The target was Peptidase M15A, C-terminal.

Target sequence: MQLSEHFSLEEATHSDTATRLGINNQPSPQQLENMKKAAAGMEEVRELLGKAINVNSWIRLPEVNVAVGGSKVSSHMDGWAIDFVCRGFGTPLEVCKAIDAAGIKFDQMIHEFGDKGWTHISFAPALRQQKLTIFRPQNKYAIGLLTQDEYNKAL

Starting minibinder sequence: SSPFEEAMSPRQREAYVDLMLFLRHVGASERVVFLVAEIDSAGSPGEREEYLRELLGILRRLARVVRRYPKVRERVEVLREAVEEQLAAVRAQ

All structures and binding outcomes described here were computed rather than measured.

## Candidate 1: F34Y+R61L

The complex with the binder bearing F34Y+R61L was predicted to be about as tight as with the starting design, the initial template. In binder helix 3, F34 had rested against target N139, which tyrosine only grazed. In helix 4, leucine preserved R61's packing on target A67 but could not replace its hydrogen bond to that residue's backbone. Neither mutation was kept.

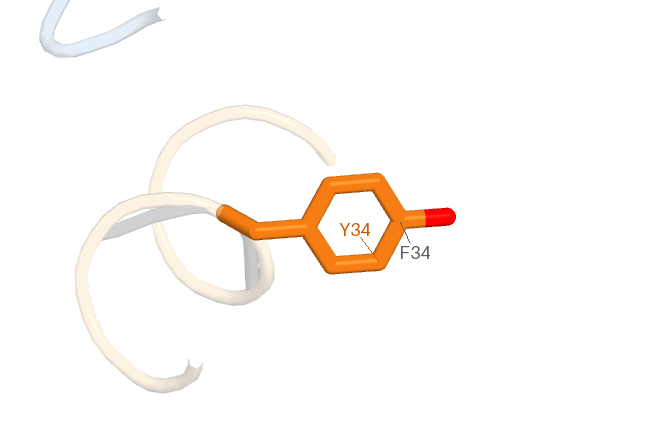
F34Y, with the old binder laid onto the new pose, the old side chain gray and the new orange; target residues, blue in close-ups, are too distant to appear. In every panel, a dashed line is a polar contact in that particular model; the description keeps to bonds found in a majority of the models.

## Candidate 2: D18E+F34D

Against the target, the D18E+F34D variant was predicted to perform on par with the template. Binder D18, in helix 2, had formed a salt bridge with target R20. Glutamate retained that charge, while aspartate removed the ring that had met target N139. The variant could not be placed reliably, leaving the tie unexplained, and the template stayed.

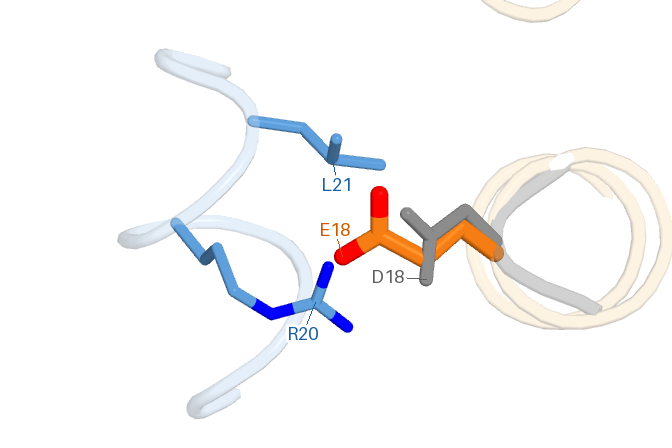
D18E laid onto the template's pose, with target R20 and L21.

## Candidate 3: G27E

With G27E, the binder was expected to bind about as strongly as the template. The loop glycine's backbone had hydrogen-bonded to target S57. Glutamate instead formed a salt bridge with target R60 and packed against it, but approached the negative target D83. Contacts with target T17, R136 and N139 also disappeared. These gains and costs may have cancelled, and the mutation was set aside.

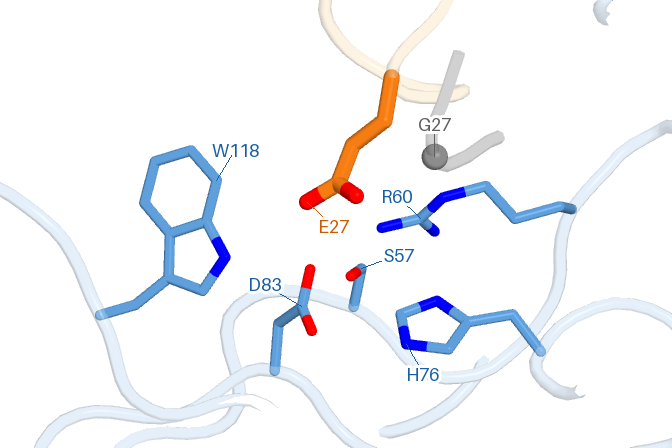
G27E with target S57, R60, H76, D83 and W118.

## Candidate 4: L23F

The modelled complex bearing L23F was likely no different in strength from the template's. Binder L23, in helix 2, had only brushed target V64 and V68, and phenylalanine brushed V68 alone. Binder V32 gained packing on target V68, while binder R61 lost its packing on target A67. The larger side chain apparently added little and was not retained.

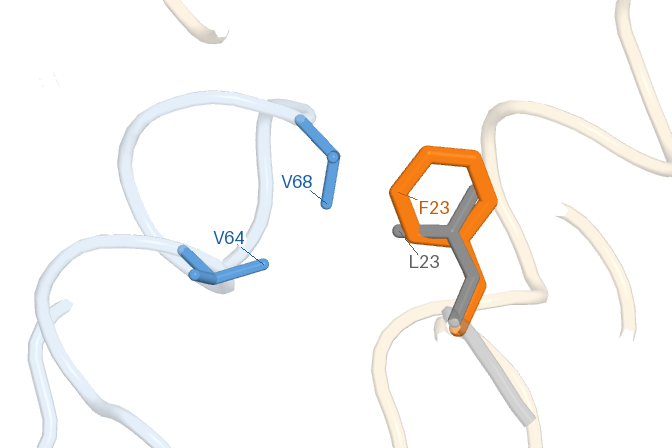
L23F with target V64 and V68.

## Candidate 5: Y69V

The Y69V variant performed worse than the template in the prediction. Binder Y69, in a loop, had lain against target I23, and the valine variant had no dependable pose. Valine may have been too short to reach this hydrophobic partner, and the tyrosine was kept.

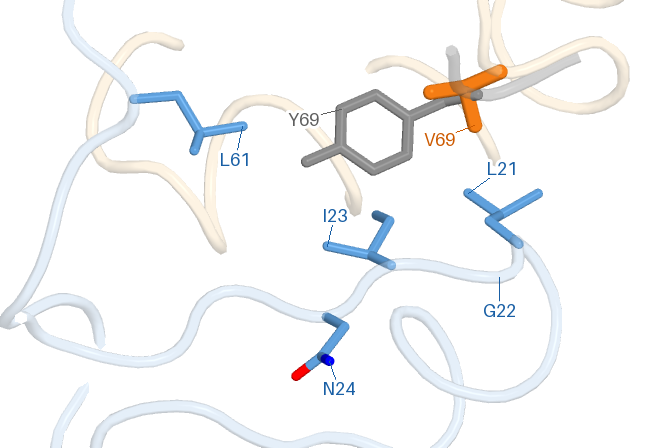
Y69V laid onto the template's pose, with target L21, G22, I23, N24 and L61.

## Candidate 6: D18Y+V65W

Given D18Y+V65W, the binder was predicted to bind less strongly than the template. Tyrosine removed the charge that paired with target R20, and tryptophan added bulk where V65, in binder helix 4, had fitted against target E63 and V64. Either could have been costly, but the pose was uncertain and neither mutation was tried alone. Both were discarded.

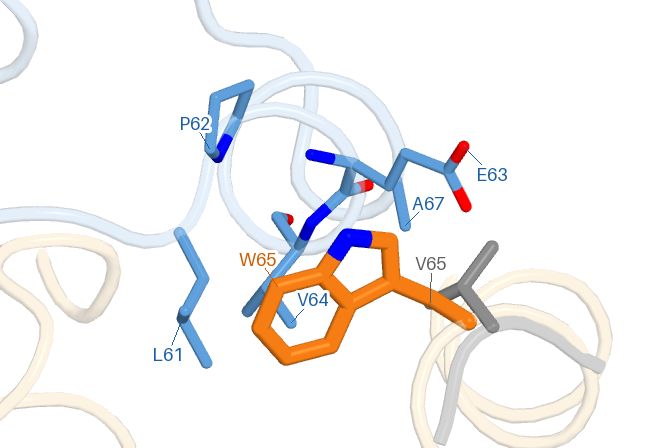
V65W laid onto the template's pose, with target L61, P62, E63, V64 and A67.

## Candidate 7: L21A

The complex formed by the L21A binder was computed to be about as tight as the template's. Binder L21, in helix 2, had packed against target T17. Shortening it without an evident penalty suggested a minor contact, although the variant's uncertain placement made this reading tentative. The template was unchanged.

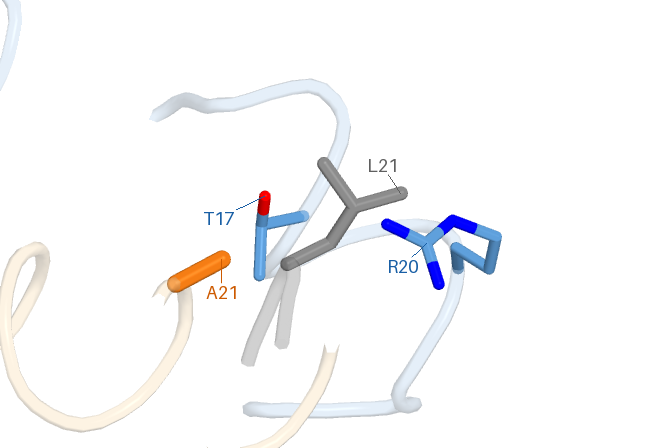
L21A with target T17 and R20.

## Candidate 8: V26W

Against the target, the V26W variant was predicted to fare worse than the template. Binder V26, at the end of helix 2, had sat against target L61. No reliable arrangement emerged with tryptophan, whose large ring may not have fitted the space that held valine. The mutation was dropped.

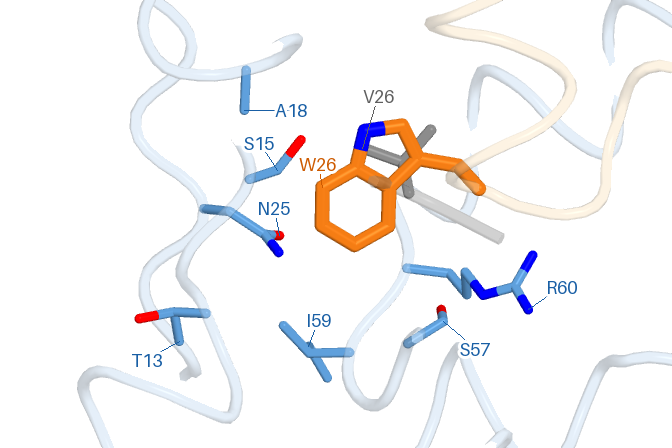
V26W with target T13, S15, A18, N25, S57, I59 and R60.

## Candidate 9: V33E+V72L

With V33E+V72L, the binder was expected to bind far more strongly than the template. In binder helix 3, V33 had merely packed against target R136, whereas glutamate formed a salt bridge with it and added a backbone hydrogen bond to target N139. In helix 5, V72 had touched target L21 and I23, and leucine kept only I23.

Elsewhere, binder H25 and V26 gained packing on target I59 and R60, respectively. Binder F22 lost target V64, binder F34 lost target N139, and binder R24 came near the similarly charged target R136. The new salt bridge was a plausible source of the gain, but the mutations were not tested separately. Both entered the new template.

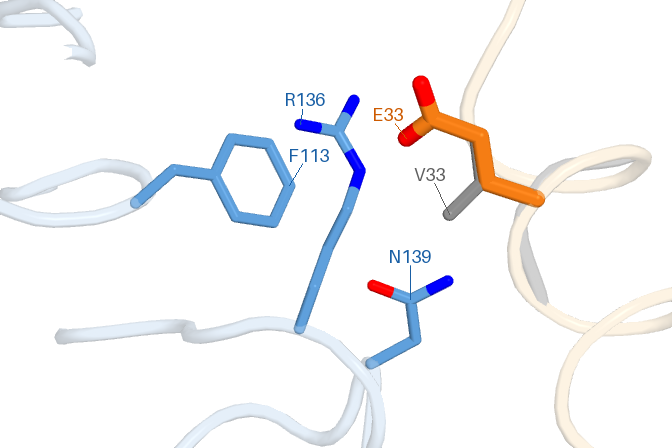
V33E, with the old binder laid onto the new pose, beside target F113, R136 and N139.

## Candidate 10: H25N+R68N

The complex bearing H25N+R68N was predicted to be far looser than the template's. Binder H25, in helix 2, had hydrogen-bonded to the backbone of target T13, packed against target T13, S15 and I59, and made a backbone hydrogen bond to target S57. Binder R68, in a loop, had formed a salt bridge with target E63. Losing the ring, the charge or both could have accounted for the decline, but there was no trustworthy pose to distinguish these possibilities. Neither mutation was kept.

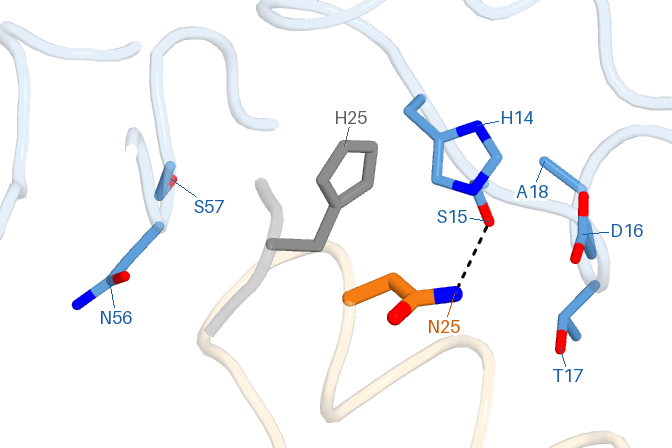
H25N with target H14, S15, D16, T17, A18, N56 and S57.

## Candidate 11: A37M

The A37M variant's predicted performance was level with the template's. In binder helix 3, alanine had contacted target N139, while the longer methionine reached target R136 and P137. Binder F34 regained target N139, but binder R24 and V26 lost packing on target W118 and R60, respectively. Contacts seemed to have been exchanged without net benefit, and the template stood.

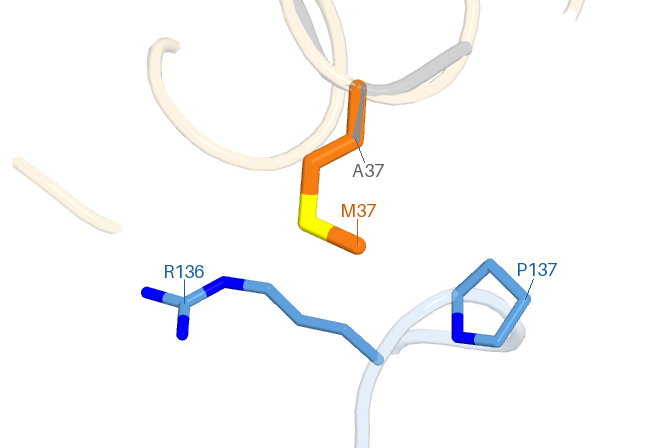
A37M, with the old binder laid onto the new pose, beside target R136 and P137.

## Candidate 12: V26E

Carrying V26E, the binder was predicted to bind far less strongly than the template. Binder V26 had packed against target R60 and L61 and made a backbone hydrogen bond to target N65. Despite the nearby arginine, glutamate gave no well-defined pose. Together with V26W, this suggested a site suited to a compact nonpolar side chain, where burying a charge would be costly. Valine was retained.

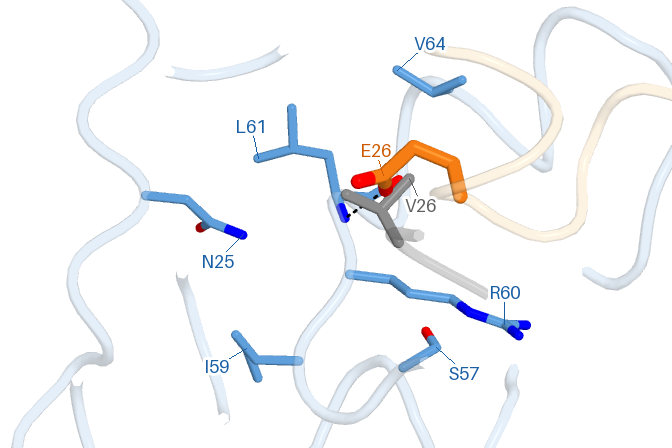
V26E with target N25, S57, I59, R60, L61 and V64.

## Candidate 13: L55F+L62I

The modelled complex bearing L55F+L62I was likely tighter than the template's. Both positions lay in binder helix 4, and neither residue at 55 made a consistent target contact. Binder L62 had touched target V64, A67 and V68, while isoleucine kept only V68. Binder F34 regained target N139, but binder R24, V26 and A37 lost packing on target W118, R60 and N139, respectively. These contacts did not explain the improvement. The pair was carried forward into the template.

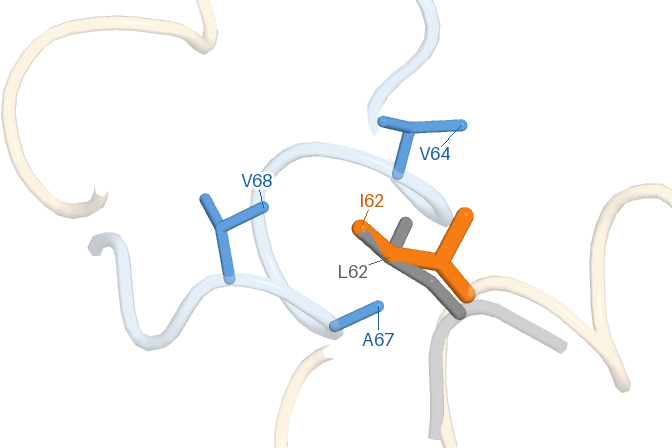
L62I with target V64, A67 and V68.

## Candidate 14: D18A+E33Y

Against the target, the D18A+E33Y variant was computed to perform far worse than the template. The mutations removed the carboxylates through which binder D18 and E33 had paired with target R20 and R136, and the variant could not be positioned with confidence. The lost salt bridges were a likely cause, although their separate contributions were unknown. Both acidic residues were retained.

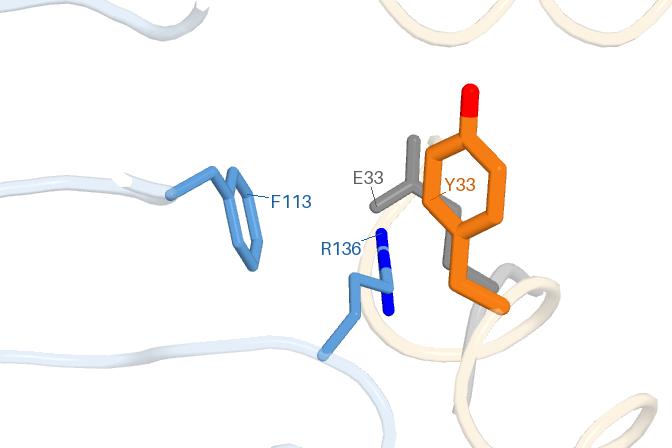
E33Y with target F113 and R136.

## Candidate 15: G27Q

With G27Q, the binder was predicted to bind far more strongly than the template. The loop glycine had only skimmed target S57, R60 and N65. Glutamine hydrogen-bonded to the backbones of target S57 and A81, packed against target W58 and R60, and made a backbone hydrogen bond to target N65. Binder F22, V26 and F34 also gained packing on target A18, R60 and I134, respectively.

Glutamine has the reach of glutamate, but its neutral amide can donate hydrogen bonds and would escape repulsion by target D83. This may explain the contrast with G27E, although that mutation was made on an earlier template. G27Q was kept.

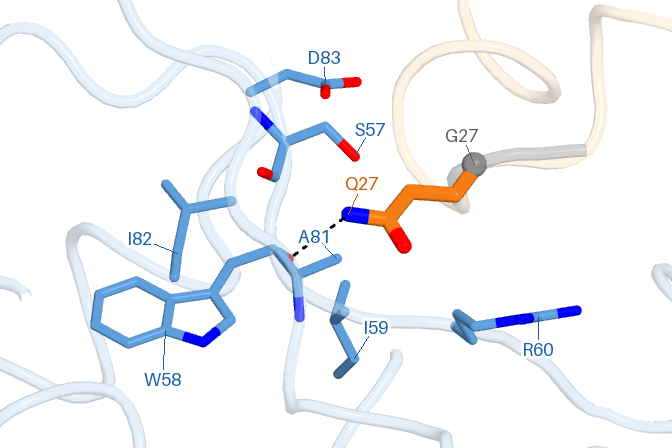
G27Q with target S57, W58, I59, R60, A81, I82 and D83.

## The final design and the target's preferences

The best design carried G27Q+V33E+L55F+L62I+V72L. It was predicted to bind far better than the starting design, with a confidently modelled interface.

Final sequence: SSPFEEAMSPRQREAYVDLMLFLRHVQASERVEFLVAEIDSAGSPGEREEYLREFLGILRRIARVVRRYPKLRERVEVLREAVEEQLAAVRAQ

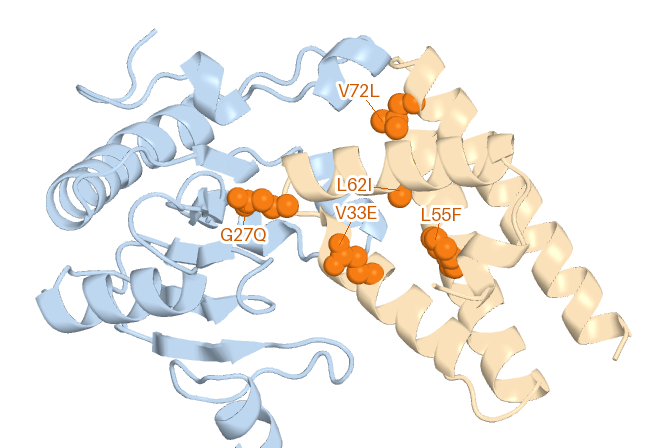
The final complex, with the target pale blue, the binder pale orange and the side chains that differ from the start as orange spheres.

The predictions favored an interface centred on binder helix 2 and the following loop: a compact hydrophobic valine at 26 against target R60 and L61, and a neutral glutamine at 27 bonding to the target backbone. Beside them, binder H25 engaged target T13, S15 and I59, and the unvaried F22 covered target A18, I23 and L61. The favored designs also placed acidic residues at binder 18 and 33 opposite target R20 and R136, although these positions, like 25, were only mutated alongside others.

Hydrophobic packing completed the modelled interface, with binder Y69 and L72 on target I23, binder I58 and I62 on target V68, and binder V65 on target E63 and V64. The predictions disfavored bulk or negative charge at binder 26, shortening Y69 to valine, and the combinations D18Y+V65W, H25N+R68N and D18A+E33Y, each of which removed a charged side chain able to pair with the target.